Client: How does a nanobody grip a surface where acidic and basic side chains lie among exposed hydrophobic ones? My target is archaeal 30S ribosomal protein S9.

Target: MILTKGKRKEAVARAKLVKGNGIIKISGVSVELIKPVEIRELILEPVNFSNITKEIASSSNIYVNVKGGGASGQAQAARNAIAKAIAAAANSDIVRKAYMRYDRTLLIDDVRQVEPKKFLGPKARARFQTSYR

Starting nanobody: EVQLVESGGGLVQAGGSLRLSCAASGSTFSSGPLRWYRQAPGKQRELVASISYEGVTLYVDSVKGRFTISRDNAENTLYLQMNSLKPEDTAVYYCWDDDNDNFDDKYWGQGTQVTVSS

In silico complex, binder last:
Amino acid sequence: MILTKGKRKEAVARAKLVKGNGIIKISGVSVELIKPVEIRELILEPVNFSNITKEIASSSNIYVNVKGGGASGQAQAARNAIAKAIAAAANSDIVRKAYMRYDRTLLIDDVRQVEPKKFLGPKARARFQTSYR
Amino acid sequence: EVQLVESGGGLVQAGGSLRLSCAASGSTFSSGPLRWYRQAPGKQRELVASISYEGVTLYVDSVKGRFTISRDNAENTLYLQMNSLKPEDTAVYYCWDDDNDNFDDKYWGQGTQVTVSS
């Protein structure tokens, strides 16, 4: 059993990966029923990334609970949690290195989105006032 | 707010080529992946290609070998080179920056129309 946590701004996702037959659920809903298509595709990107990741996902069940943020943020958090779970399920660094080369936010929480915008570090007052950029 | 401006579309015969461009008005692209989507009449918007900040690309199977996504980080511009165009490629093409937190219609640009005649 693999447990991971993903984050995107205020959104938090917690994934559980167990041996299974390819079921993926986001907060109790099958990922195939998620709308709009852009969100579903984003969540499934780490699953459909390579033949290796597809094989790991097809032999696993992945259950994700998401909280906080908006729909896109929750999708990014879920994507992050799922990528970490698949990378941990792989028995080599091949998946981890490929994910990192493609998009560091697959494996690393929030870091890049925080730095270039007014959401950086000491902006607690800005977040309370919904001042975002 | 950031506005995405797509350009370079047009009418082209099958087998032809087009190069699409995308710029962000009022801001720079994030250091995350940038993407091209397309929406054909009566269909949902679908992913076409994506490119990371460091130039790693992904393509959907229907465009592999024909389309090339690229980005110029210094000029803050995203491109899609489309070769060997087919009538099935007819769609409005949109660019997208993953740092956008909302897929609401108002955050998408107007897109650029690509029409491929047989």

Consultant: It has to cover the nonpolar groups while accommodating the charges. Initially, its framework meets target V37 and E38, CDR2 covers target F49 and Y102, and CDR3 reaches target R8 and K9. Numbering is sequential along each chain, not an antibody scheme. All structures and outcomes here are predicted rather than measured.

Client: Binder P33, in CDR1, rests against target D103. What does P33Q do?

Consultant: Predicted affinity decreases sharply, and no reliable binding arrangement emerges. The compact proline ring may provide a fit that long, flexible glutamine cannot.

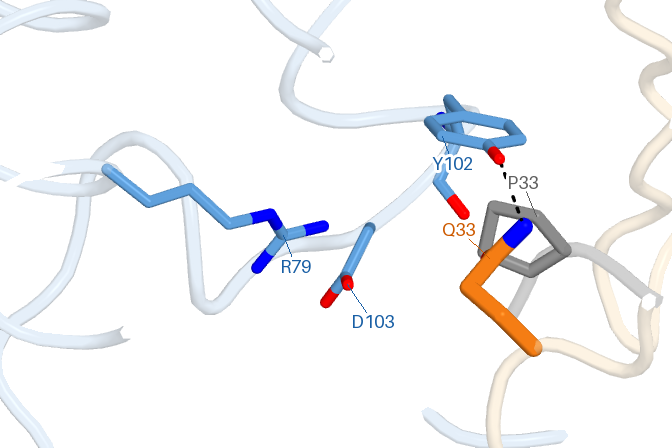
P33Q near target R79, Y102 and D103, with the old side chain gray, the new one orange and target residues blue. Only one of the repeated predictions is pictured each time, with dashes for its possible hydrogen bonds; the description keeps to bonds found in a majority of the models.

Client: What about R35L with F103I? Binder R35 forms a salt bridge with target E45 and a hydrogen bond with Y102, near positive R79. Binder F103, in CDR3, touches target E38, I39 and S72.

Consultant: There is a large decrease in predicted affinity, with no dependable complex. Losing the salt bridge is a plausible cause, but this step cannot separate the mutations.

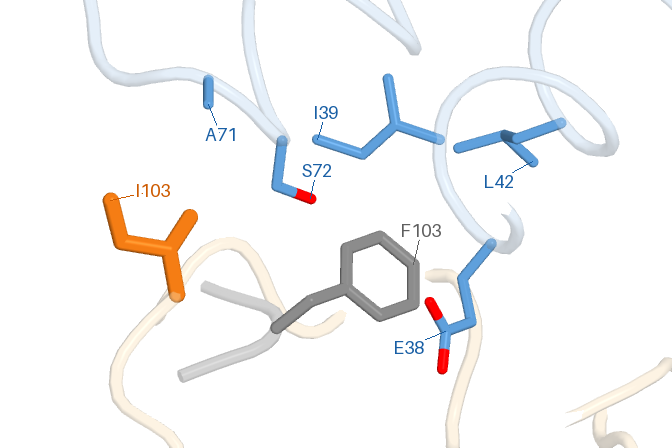
F103I on the earlier pose, near target E38, I39 and S72.

Client: In CDR3, D99 pairs with target R8. How does D99Y fare?

Consultant: Predicted affinity is about unchanged, so the starting design stays. Tyrosine lies against target T105, while the binder shifts and its S52 loses a hydrogen bond to the target backbone. Gains and losses may cancel.

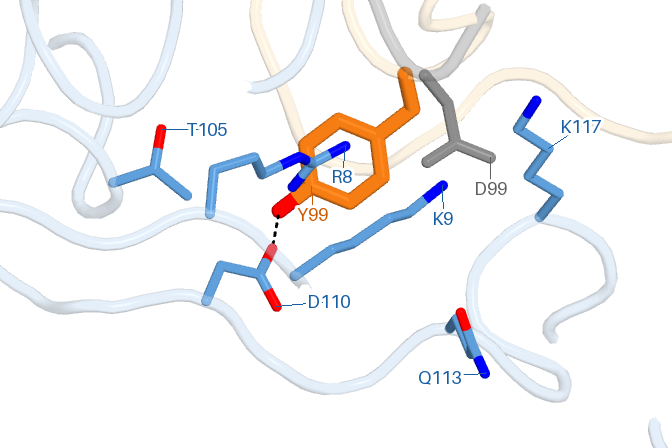
D99Y with target R8, K9 and T105.

Client: And R35K, changing the CDR1 arginine that contacts target E45 and Y102 beside R79?

Consultant: Predicted affinity increases, making this the best design so far. Lysine keeps the E45 bridge, gives up the Y102 hydrogen bond and no longer crowds R79, probably easing repulsion. In the shifted complex, binder S50 packs against target Y102, although binder S52 loses its backbone bond and binder D98 approaches negative target E45.

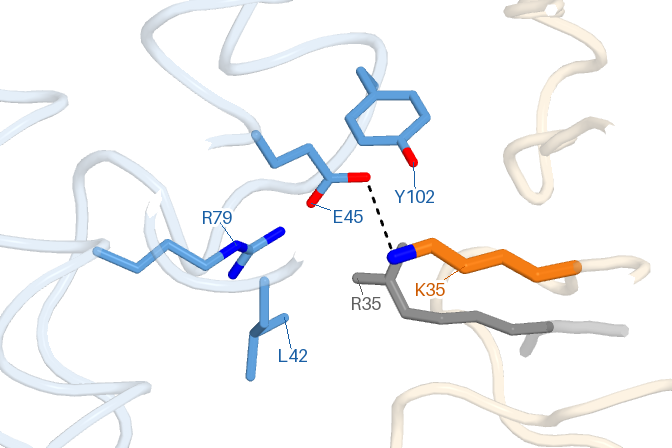
R35K among target E45, R79 and Y102.

Client: Carrying K35 forward, what about T28S? This CDR1 threonine has no lasting target contact.

Consultant: Predicted affinity holds level, and the mutation is not kept. Serine only grazes target K123, apparently too lightly to matter.

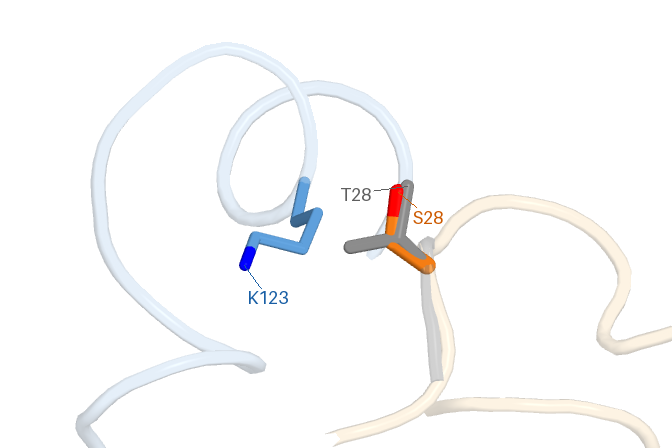
T28S near target K123, with the old binder laid onto the new pose.

Client: In CDR2, S50 hydrogen-bonds to and rests on target Y102, while binder L58 covers target F49 and Y102. What follows from S50L with L58F?

Consultant: Predicted affinity decreases steeply, and the binder cannot be placed with confidence. Removing a hydroxyl while enlarging both side chains may spoil the fit around Y102.

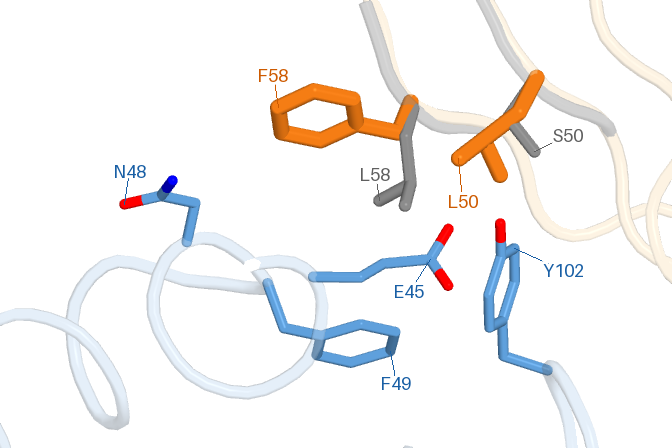
S50L and L58F on the earlier pose, near target F49 and Y102.

Client: Suppose L58F, at that same aromatic patch, comes with D101Y? Binder D101, in CDR3, forms salt bridges with target R8 and K9.

Consultant: The decrease in predicted affinity is again large, leaving no trustworthy structure. Disturbing hydrophobic packing and charge pairing together may be too much.

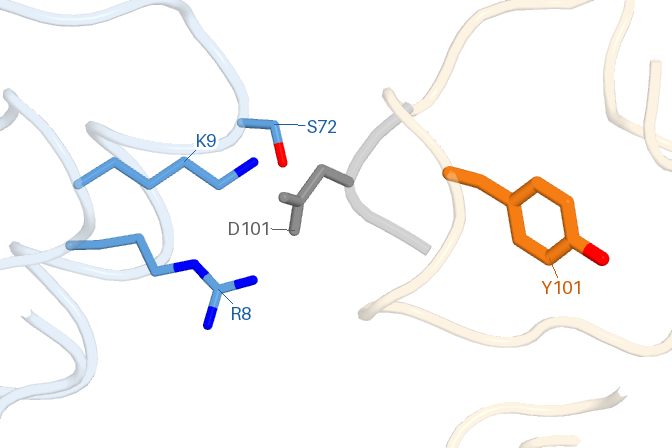
D101Y beside target R8, K9 and S72.

Client: Binder S52, in CDR2, sits against target Y102. What does S52D give?

Consultant: Predicted affinity decreases greatly. There is no convincing complex to inspect, but aspartate adds bulk and a negative charge near target D103, and either could be unwelcome.

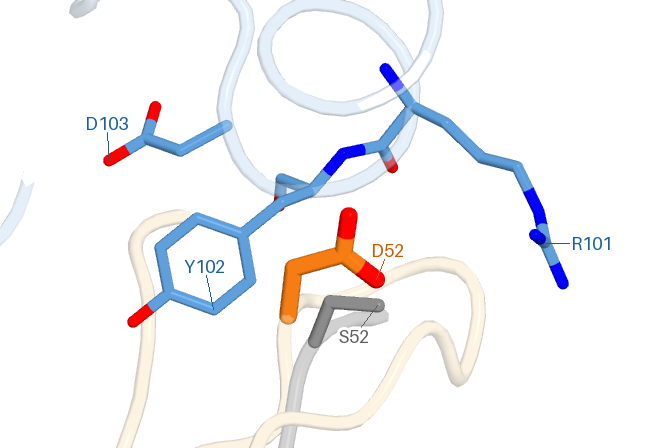
S52D beside target R101, Y102 and D103.

Client: How about Y53I with D99G? Binder Y53, in CDR2, has no stable partner, and D99 now only brushes target R8.

Consultant: Predicted affinity increases greatly, and both mutations join the best design so far. Neither new residue makes a consistent contact. Instead the binder resettles: its L47 meets target E41, and its S52 regains the hydrogen bond to the Y102 backbone. Binder R45 and F103 let go of target E38, and S50 loses its packing against Y102. Glycine may allow CDR3 a more suitable shape, but neither mutation can be credited alone.

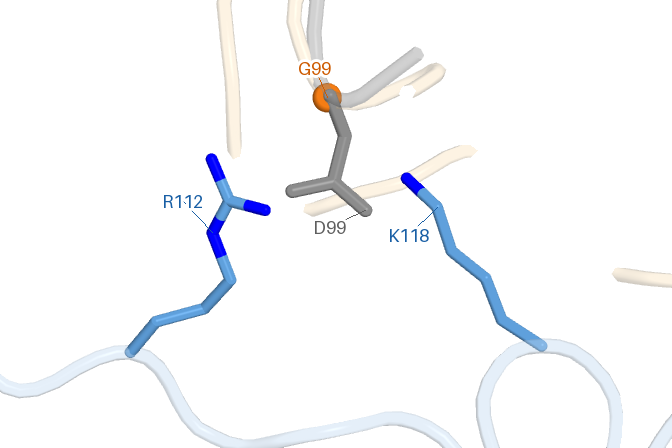
D99G with target R112 and K118, the old binder laid onto the new pose.

Client: What of G26L with S52F? Binder G26, in CDR1, lacks a regular contact, while S52 touches target Y102 and bonds to its backbone.

Consultant: This step brings a steep decrease in predicted affinity and no credible pose. Together with S52D, it suggests that position 52 needs to stay small, though G26L could contribute.

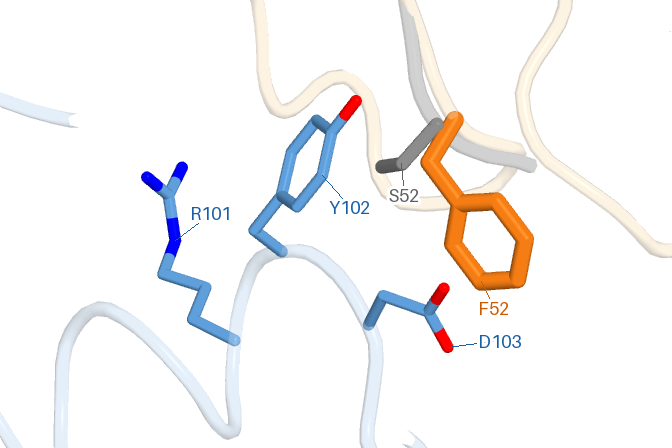
S52F on the earlier pose, near target R101, Y102 and D103.

Client: Binder F103 now has no persistent target contact. What does F103I do alone?

Consultant: Predicted affinity increases, so I103 is carried forward. Isoleucine makes no persistent contact either, but the binder moves and its D98 no longer sits near target E45. The benefit may therefore be indirect relief of repulsion. This casts suspicion on R35L in the earlier pair, although the surrounding design differs.

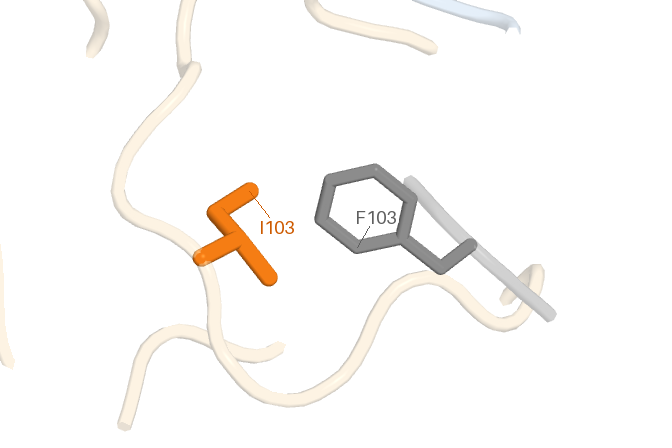
F103I with the old binder laid onto the new pose and no target residue close enough to draw.

Client: Binder L58 still covers target F49 and Y102. What happens with L58I?

Consultant: Little changes in predicted affinity, and leucine stays. Isoleucine touches both rings too, so an aliphatic side chain of this size seems sufficient despite different branching.

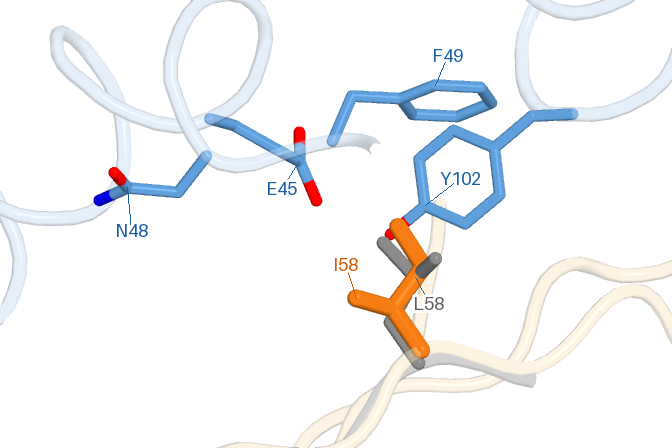
L58I beside target F49 and Y102.

Client: In CDR2, V56 leans on target R101 and Y102. And V56D?

Consultant: Predicted affinity decreases. Aspartate still touches R101 and gains a salt bridge with it, but loses Y102. The new charge pair probably fails to repay the lost packing and the cost of stripping water from a carboxylate.

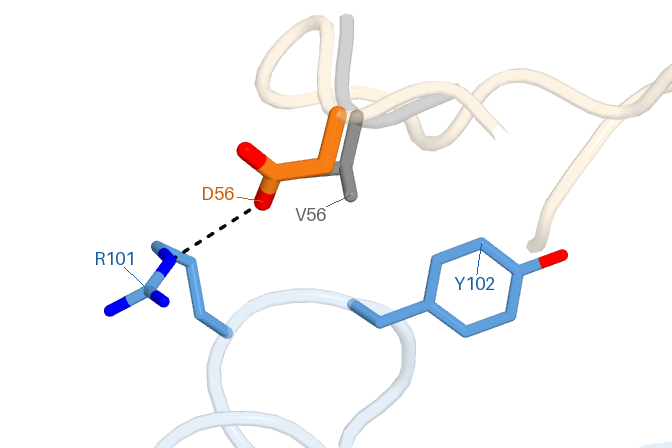
V56D beside target R101 and Y102.

Client: What about D101Y alone, replacing the binder's partner for target R8 and K9?

Consultant: Predicted affinity stays about the same, and aspartate is retained. Tyrosine merely skims target S72, and both salt bridges are gone. They appear dispensable in this design, perhaps because water competes well for those charges.

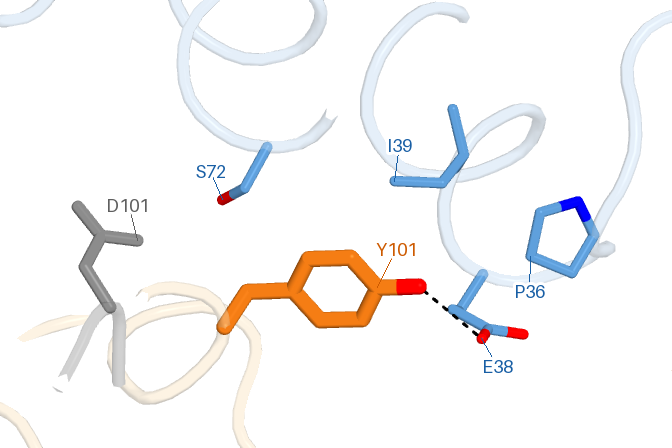
D101Y near target E38, I39 and S72, the old binder laid onto the new pose.

Client: And L58F alone, where leucine contacts target F49 and Y102?

Consultant: A decrease in predicted affinity follows. The binder shifts, and phenylalanine holds neither ring. It is probably too bulky or rigid for a spot that accepts leucine and isoleucine, which may also have hurt both earlier pairs containing it.

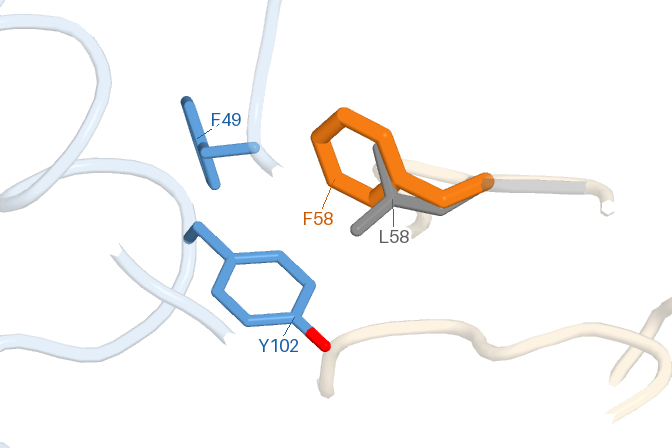
L58F with target F49 and Y102, the old binder laid onto the new pose.

Client: Binder P33 now touches target Y102 and D103, and binder D98, in CDR3, touches target L42. What do P33V and D98E do together?

Consultant: Predicted affinity decreases. Both new residues keep those contacts, but the longer glutamate comes close to target E45. Repulsion is a reasonable explanation, though losing proline's rigidity may also matter.

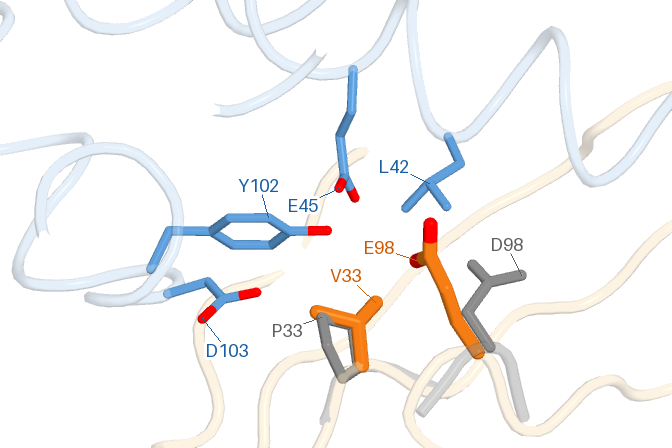
P33V and D98E near target L42, E45, Y102 and D103, the old binder laid onto the new pose.

Client: In CDR2, E54 has only glancing contact with target R101. What about E54D?

Consultant: Predicted affinity is essentially unmoved, so glutamate stays. Aspartate keeps the charge and the same marginal contact, suggesting that length matters little here.

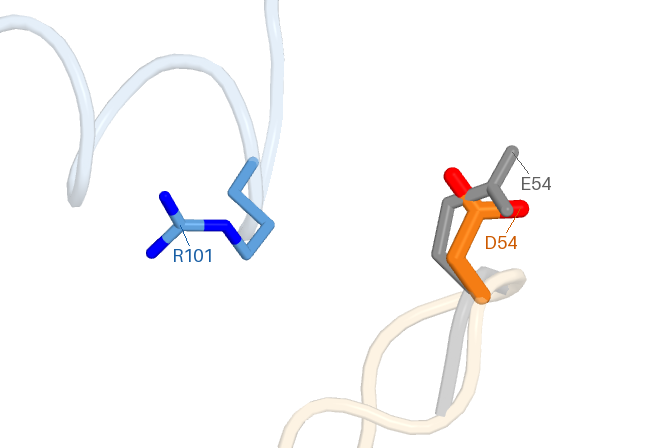
E54D near target R101, the old binder laid onto the new pose.

Client: Which design is best overall?

Consultant: The one carrying R35K, Y53I, D99G and F103I. Its predicted affinity is far above that of the start, and its interface is modelled with confidence.

Final nanobody: EVQLVESGGGLVQAGGSLRLSCAASGSTFSSGPLKWYRQAPGKQRELVASISIEGVTLYVDSVKGRFTISRDNAENTLYLQMNSLKPEDTAVYYCWDDGNDNIDDKYWGQGTQVTVSS

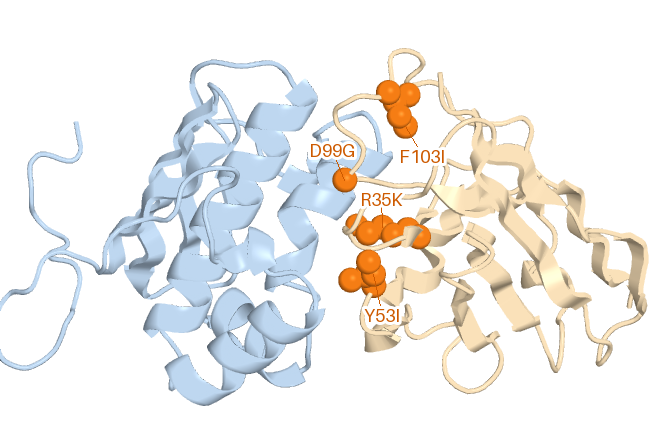
The final complex, with the target pale blue, the binder pale orange and side chains that differ from the start as orange spheres.

Client: So what does this target want from a binder?

Consultant: The predictions favor a close fit around target Y102 and its neighbors F49 and R101. On the binder, that means proline at 33, small hydroxyl-bearing serines at 50 and 52, valine at 56, and leucine or isoleucine at 58. Lysine at 35 suits target E45, while binder Y37, R45, L47, W96 and W108 cover the helix bearing target V37, E38 and E41.

In CDR3, the salt bridges to target R8 and K9 seem optional, and isoleucine is preferred at 103. G99 with I53 is favored as a pair, without lasting contacts of their own. The predictions argue against extra bulk around target Y102, aspartate at binder 52 or 56, and like charges near target E45 or R79.